The surface this binder covers is a patchwork of strands, loops and one side of a helix, with several hydrophobic side chains on offer. It belongs to an Asp23/Gls24 family envelope stress response protein from Streptomyces.

The target: MVERIAAQAARTAQAGRAAVPPERGGATAPSASAAVRTGSVRLHLALDLPYPTDLPRVCERIRQDVAEQVATLTGLRVGEVTLTVRRLVTAAGAGRGRVR

The starting design, a 76-residue minibinder: SEAGHSFEEIKELAKRLSKQFKKWNKKSPKLNEGLTKRLKKLMKQAKAAKTRKEAADIWDKMEETFLKFFDLFIAQ

This is the structural model for those sequences.
Amino acid sequence: MVERIAAQAARTAQAGRAAVPPERGGATAPSASAAVRTGSVRLHLALDLPYPTDLPRVCERIRQDVAEQVATLTGLRVGEVTLTVRRLVTAAGAGRGRVR
Amino acid sequence: SEAGHSFEEIKELAKRLSKQFKKWNKKSPKLNEGLTKRLKKLMKQAKAAKTRKEAADIWDKMEETFLKFFDLFIAQ
Repeated sequence: MVERIAAQAARTAQAGRAAVPPERGGATAPSASAAVRTGSVRLHLALDLPYPTDLPRVCERIRQDVAEQVATLTGLRVGEVTLTVRRLVTAAGAGRGRVR
Repeated sequence: SEAGHSFEEIKELAKRLSKQFKKWNKKSPKLNEGLTKRLKKLMKQAKAAKTRKEAADIWDKMEETFLKFFDLFIAQ
């Protein structure tokens, strides 16, 4: 439950701050895992980010958005949100390409 | 992983990544000396690359090494 809420929050946050085109059926969609403790939760997010972009700022904004949404929707205190960037998604030079 | 990009585009991506890494390394110069040394070597190889395939192979290694460094950078 918490993991699905966190993954959706990450998807929403990324769409507003660092959208990437979908590749193959959610291969670019964020994933989330959660460790729930008494009244609290720690989150780990994994996602792809566009490049070039301001990576530290985007990551901080996404972590903040996810923490806020998860706390609001679950009532749990969010203790820590960690984030891993799986890959950098770059624009193709032909102007249309999203093909690898 | 950059099979759809031209030689010039790959070289520009490598240049941008190098500039961004240099900025972060100034802020945390001893974060991970092994990753720093590896990335600096890859930056030199990217400048010297003569073919698209060569540049693409180097970019893949740069991306991997850069993201490992970045994980540590944002975790501190």

At the start, binder helix 1 lies against target Y51, L55, P56 and T90, while helix 3 meets the target helix and the stretch from V85 to L88. Every binding verdict here is computed from the interface of a predicted structure, and nothing is measured. Each candidate is compared with the parent, the best design so far.

Which direction does predicted binding move with R to F at binder position 16?

Result: Downward. R16, in helix 1, has a backbone hydrogen bond with target Y51. Phenylalanine has the same backbone, and the candidate cannot be placed reliably on the target, so the contacts leave the drop unexplained.

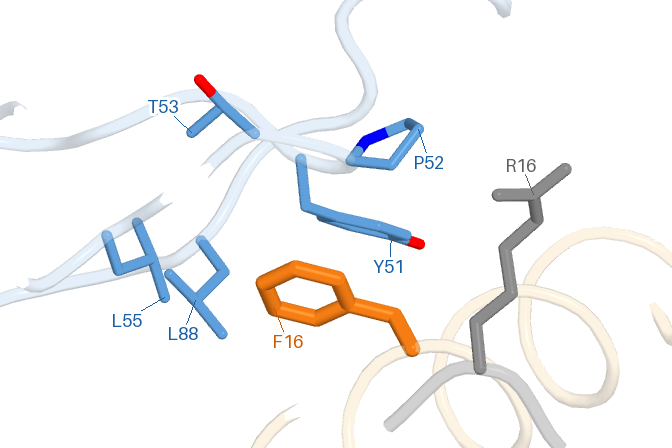
R to F at position 16, with the old side chain gray, the new one orange, and target Y51, P52, T53, L55 and L88 blue. The close-ups each come from a single predicted structure, whose polar contacts are dashed; some don't hold up in repeat predictions, and the text doesn't count them.

Should a candidate with Q to D at position 20 bind the target worse than the parent does?

Result: No, it is predicted to bind far better. In helix 1, Q20 hydrogen-bonds to target Y51 and the backbone of T53. D20 keeps only the Y51 bond, while binder I74 gains packing against target L83. Perhaps the shorter side chain holds the tyrosine at a distance that lets the whole binder seat better. This candidate becomes the parent.

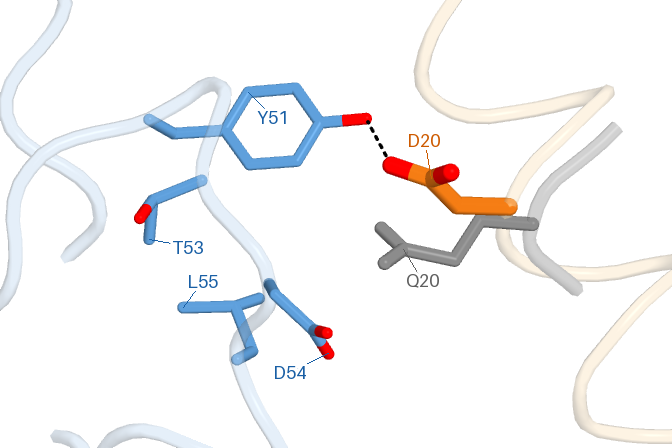
Q to D at position 20, beside target Y51, T53, D54 and L55.

In which direction do G to S at position 4 and F to L at position 70 together shift affinity?

Result: Neither; predicted affinity is about unchanged. Loop position 4 grazes target A92 either way. In helix 3, L70 keeps the phenylalanine's contacts with target L55, P56 and V85 but loses C59, which binder I74 picks up. A smaller hydrophobic residue seems tolerable, at least in this pairing. The parent stays.

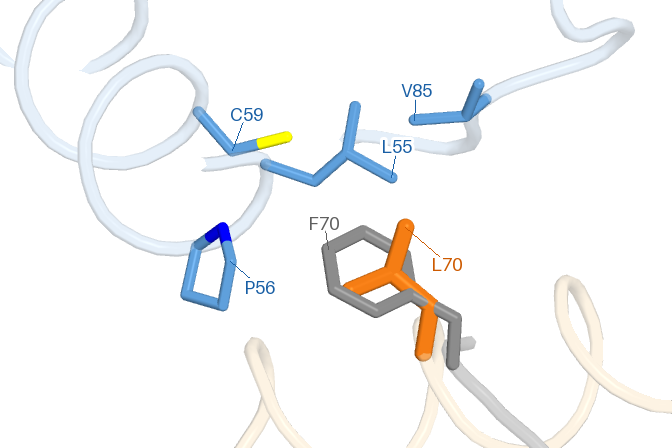
F to L at position 70, among target L55, P56, C59 and V85.

Would F to Y at position 66 give weaker binding than the parent, or stronger?

Result: Weaker, the prediction says. F66, in helix 3, rests against target L55, whereas Y66 hardly reaches it, and binder F73 loses its contact with target P56. The added hydroxyl may be unwelcome beside a leucine side chain, which offers it no hydrogen bond.

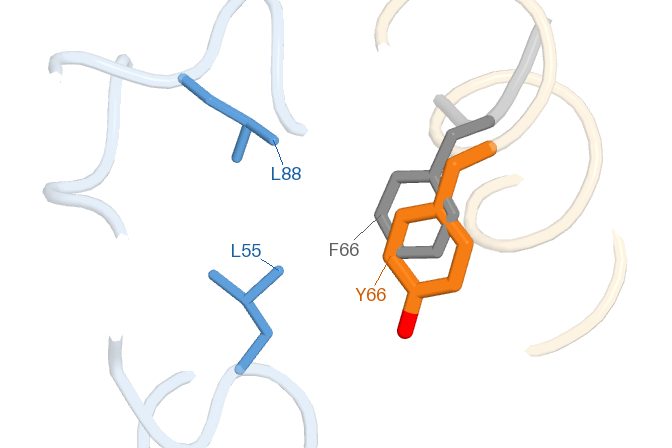
F to Y at position 66, near target L55 and L88.

Does L to T at position 13 do anything to binding at all?

Result: Not really; it is predicted to be neutral. Both side chains reach from helix 1 to target Y51 and T90. The binder shifts, and its H5 loses a hydrogen bond to target T90 and packing with A92, which suggests those loop contacts are dispensable. L13 remains.

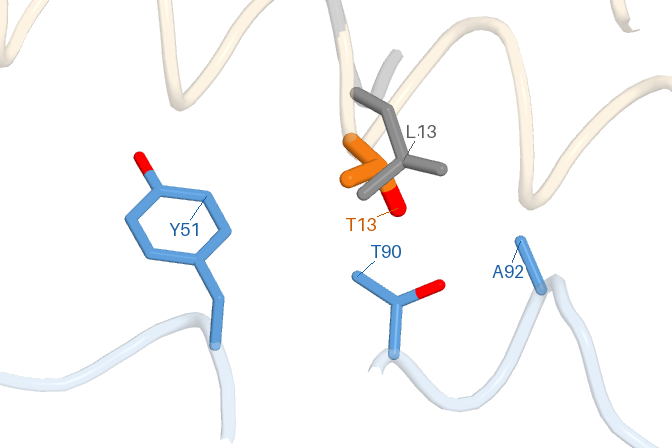
L to T at position 13, with target Y51, T90 and A92.

What does L to F at position 17 mean for target engagement?

Result: Probably no change in modelled engagement. F17, in helix 1, preserves the leucine's packing and backbone hydrogen bond with target Y51, although binder R16 loses its own bond to that tyrosine. Either nonpolar side chain apparently covers the ring adequately, and the parent keeps L17.

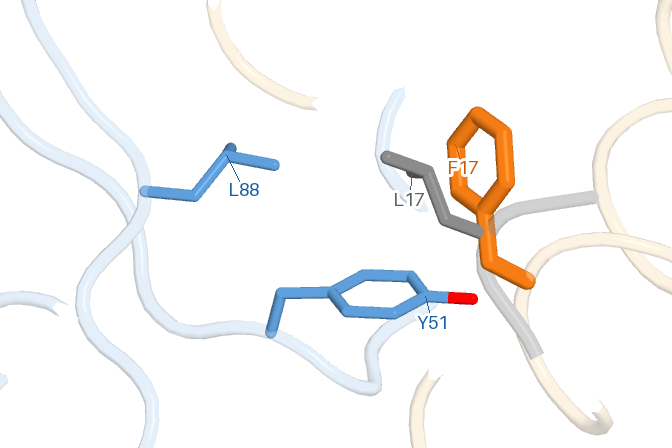
L to F at position 17, next to target Y51 and L88.

Which way does predicted binding move with F to Y at position 70?

Result: Downward. Y70 still lies against target L55, P56 and V85 and adds a hydrogen bond to the L55 backbone, but it loses C59, and binder F73 leaves target P56. The leucine candidate also gives up C59 at this position without penalty, so a likelier cause is a buried hydroxyl that costs more than its bond repays.

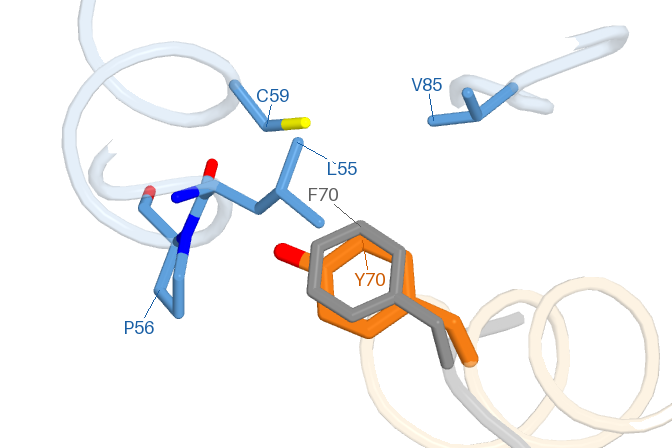
F to Y at position 70, among target L55, P56, C59 and V85.

Should a candidate with L to N at position 17 bind the target less well than the parent?

Result: Yes, far less well, according to the prediction. L17 covers target Y51, and with asparagine no trustworthy bound arrangement emerges. Since phenylalanine is tolerated here, we can infer that a small polar amide is a poor replacement for nonpolar bulk against the ring.

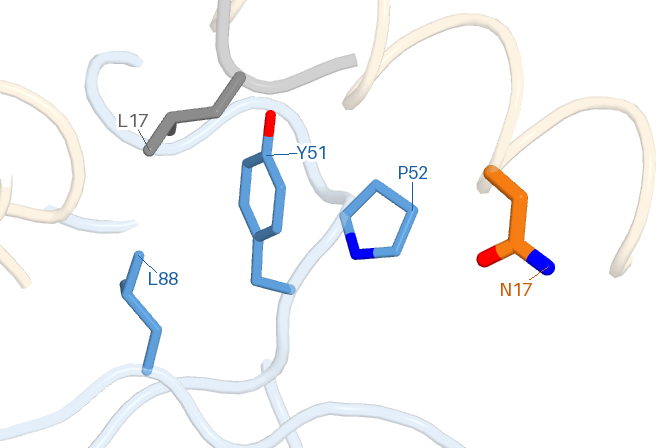
L to N at position 17, laid onto the parent's pose, with target Y51, P52 and L88.

In which direction does I to D at position 74 shift affinity?

Result: Neither; computed affinity stays about level. I74, in helix 3, leans on target L83, while D74 forms a salt bridge with target R63 instead. One kind of contact appears to compensate for the other, and isoleucine is retained.

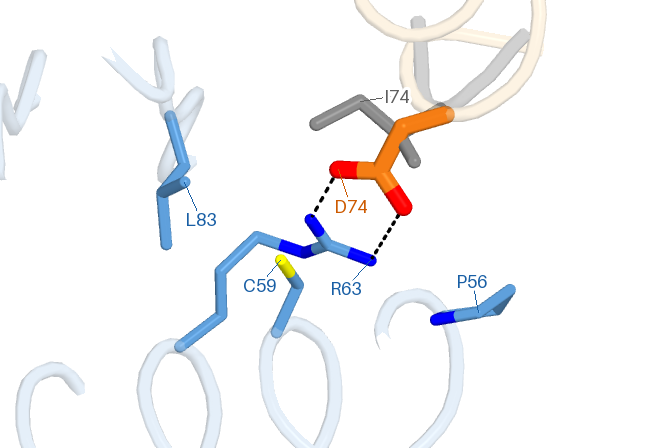
I to D at position 74, with target P56, C59, R63 and L83.

Would the candidate with L to W at position 67 bind more weakly than the parent, or more strongly?

Result: Much more weakly, as modelled. L67, in helix 3, nestles against target V85, R87 and L88, while the tryptophan candidate has no dependable placement. The large, rigid ring plausibly keeps the helix off the strand, though that remains an inference.

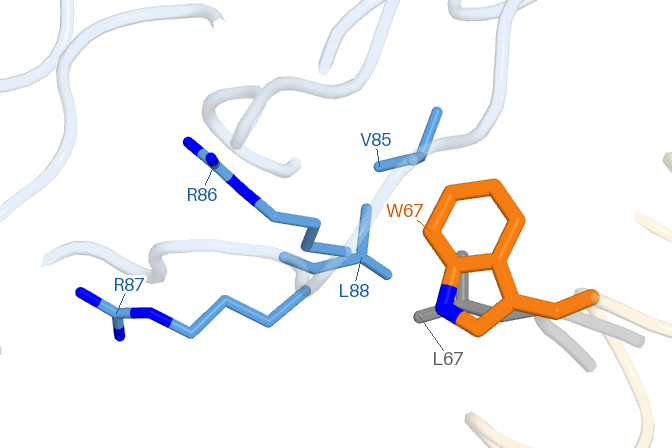
L to W at position 67, against target V85, R86, R87 and L88.

Do G to Y at position 4 and L to Y at position 17 together do anything to binding?

Result: Yes, they are predicted to weaken it greatly. Position 4 trades a faint touch on target A92 for packing with V99. Y17 contacts target Y51 and L88 but loses the backbone bond to Y51. The binder shifts: its F66 now meets Y51, its W59 leaves Y51, and its E63 stops packing against L88. A polar group at position 17 is again a suspect, but neither substitution is tested alone.

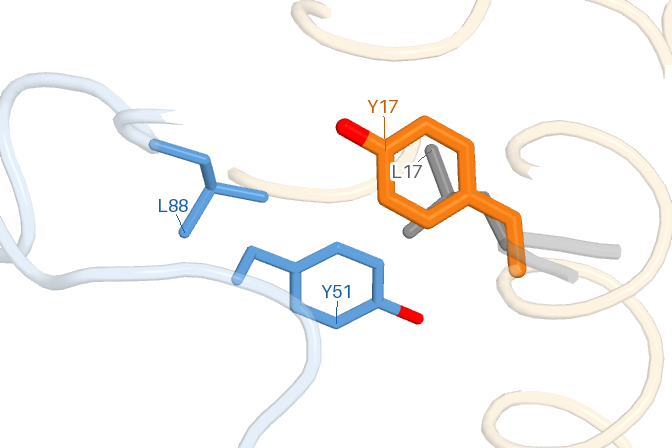
L to Y at position 17, beside target Y51 and L88.

What follows for target engagement from W to L at position 24 with D to N at position 71?

Result: Stronger engagement is predicted. In helix 1, W24 covers target L55 and P56, whereas L24 only brushes P56. In helix 3, D71 scarcely meets target L83 and T84, whereas N71 packs against T84 and hydrogen-bonds to the V85 backbone. An amide can donate a hydrogen bond that a carboxylate cannot, which may suit this strand, but the credit belongs to the pair. Binder F73 again leaves target P56, so that loss need not be decisive. Both substitutions enter the new parent, alongside D20.

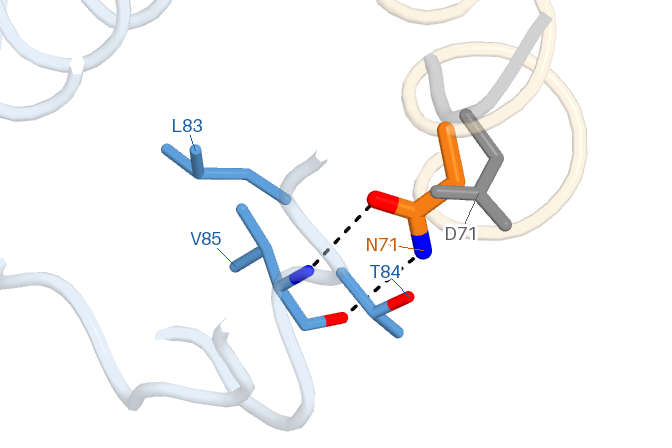
D to N at position 71, alongside target L83, T84 and V85.

Where does predicted binding go with E to V at position 2?

Result: Nowhere; it stays flat. This loop residue swaps a glancing contact with target R96 for one with T90, and binder S1 gains a backbone hydrogen bond to T90. A bond at a presumably mobile chain end may be worth little. The parent is unchanged.

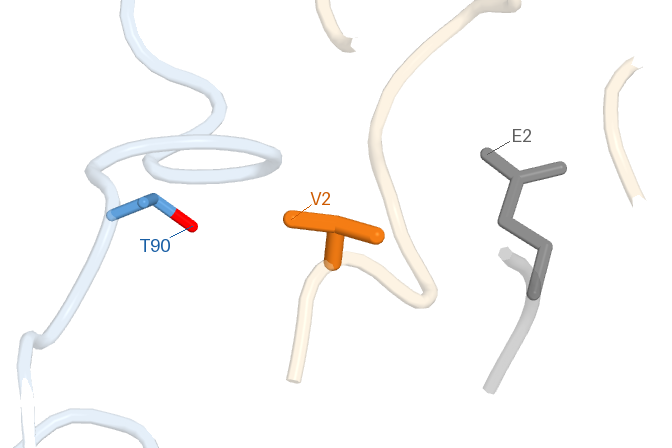
E to V at position 2, near target T90, with the old binder laid onto the new pose.

Should the candidate with G to K at position 4 hold the target more poorly than the parent does?

Result: No, about the same, by prediction. G4 skims target V99 and R100, and K4 skims A92. Neither makes a firm contact, which fits the lack of effect, and glycine stays.

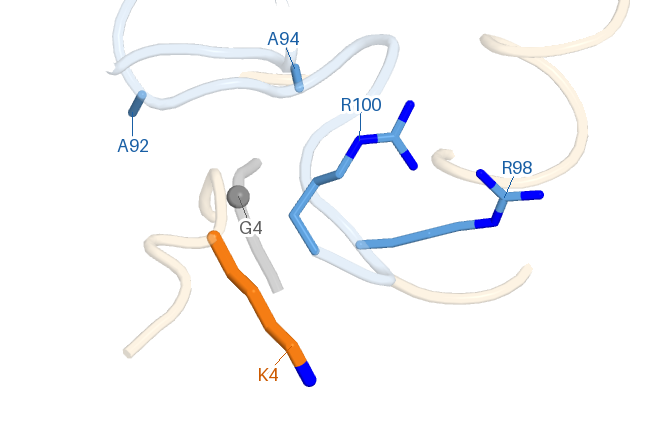
G to K at position 4, with target A92, A94, R98 and R100.

In which direction does A to D at position 3 shift affinity?

Result: Neither; expected affinity is about unchanged. A3, in the same loop, lightly touches target R100. Aspartate could in principle pair with that arginine, but D3 holds no lasting contact with the target and is not carried forward.

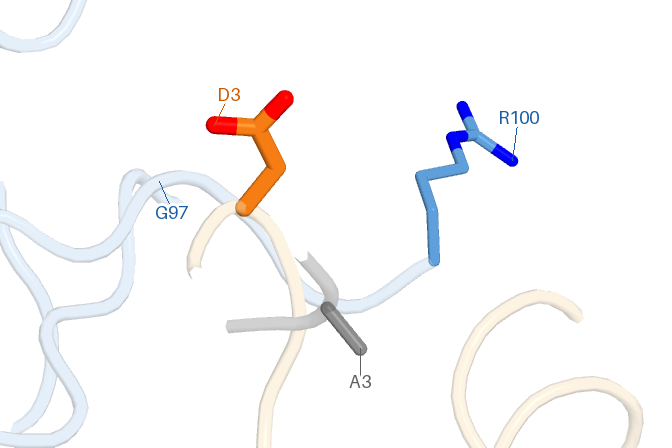
A to D at position 3, with target G97 and R100.

Would A to E at position 56 give weaker binding than the parent, or stronger?

Result: Probably neither; the predictions are roughly equal. This helix 3 position has no stable contact with the target before or after, so the new charge presumably faces solvent. A56 stays.

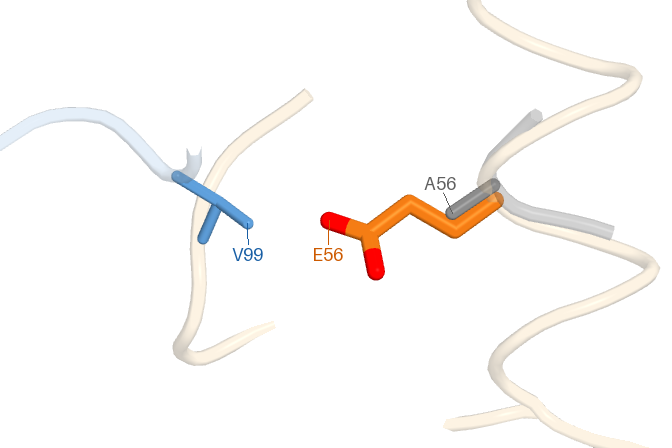
A to E at position 56, with target V99.

Do H to W at position 5 and R to L at position 16 together affect binding at all?

Result: Not really; the pair is computed to be neutral. In the loop, W5 loses the histidine's hydrogen bond to target T90 and rests on T90 and A92 instead of T90 and V99. L16 keeps the arginine's backbone bond to target Y51 and its packing with Y51 and P52. This suggests that position 16 can do without its charge, although phenylalanine fares poorly there in the starting design. Neither substitution is kept.

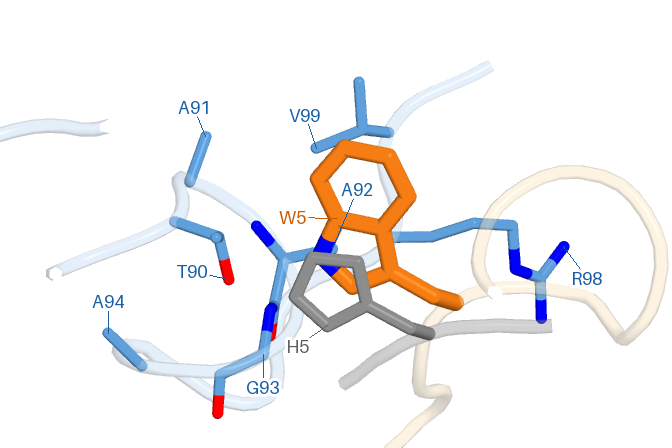
H to W at position 5, with target residues including T90, A92 and V99.

What is the consequence of W to Y at position 59 for target engagement?

Result: Probably none, as modelled. W59, in helix 3, sits against target Y51 and V99, while the smaller Y59 just reaches Y51 and T90. Two gains may offset this: binder R16 bonds to the backbone of target T53, and binder F66 meets target L88. The parent stands.

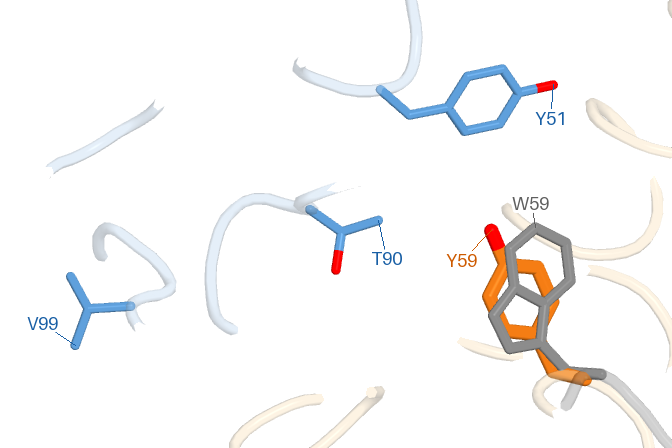
W to Y at position 59, near target Y51, T90 and V99.

Which direction does predicted binding move with E to D at position 63?

Result: It stays flat. E63, in helix 3, packs against target L88 and hydrogen-bonds to its backbone. D63, one carbon shorter, makes only marginal contact, but binder R16 gains a bond to the backbone of target T53, which may compensate. E63 is retained.

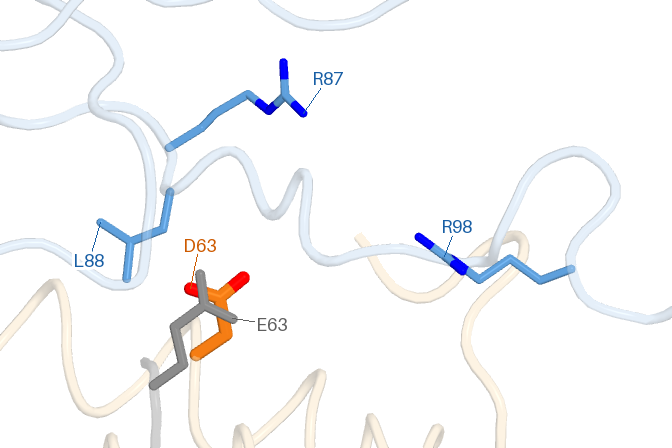
E to D at position 63, with target R87, L88 and R98.

The best design overall carries Q to D at position 20, W to L at position 24 and D to N at position 71. It is predicted to bind far better than the start, with a confidently modelled interface.

Its sequence: SEAGHSFEEIKELAKRLSKDFKKLNKKSPKLNEGLTKRLKKLMKQAKAAKTRKEAADIWDKMEETFLKFFNLFIAQ

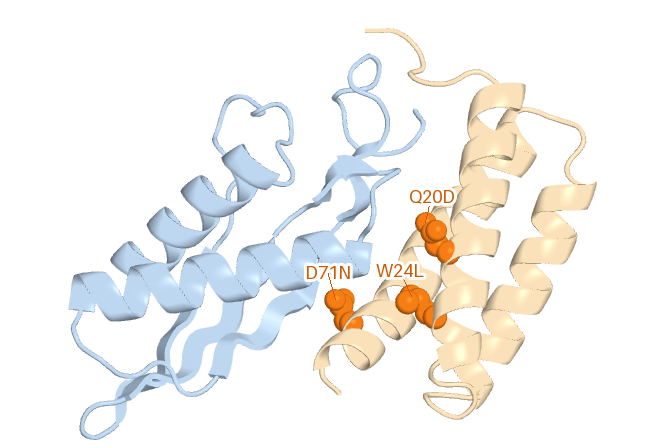
The final complex, with the target pale blue, the binder pale orange, and the side chains that differ from the start as orange spheres.

So what does this target want from a binder? Around target Y51, the predictions favor leucine or phenylalanine at binder position 17 and a short hydrogen-bonding aspartate at 20, the one substitution that brings a large gain alone. Binder positions 13, 16 and 59 complete that surround and allow some variation.

Over target L55, P56 and V85 to L88, the predictions favor a nonpolar face on helix 3: phenylalanine at 66, leucine at 67, and phenylalanine or perhaps leucine at 70. They also favor asparagine at 71, bonded to the target strand, when it is paired with leucine at 24. The binder's N-terminal loop and positions 56, 63 and 74 appear largely permissive.

What the predictions discourage is polarity at 17, tyrosine at 66 or 70, tryptophan at 67 and phenylalanine at 16.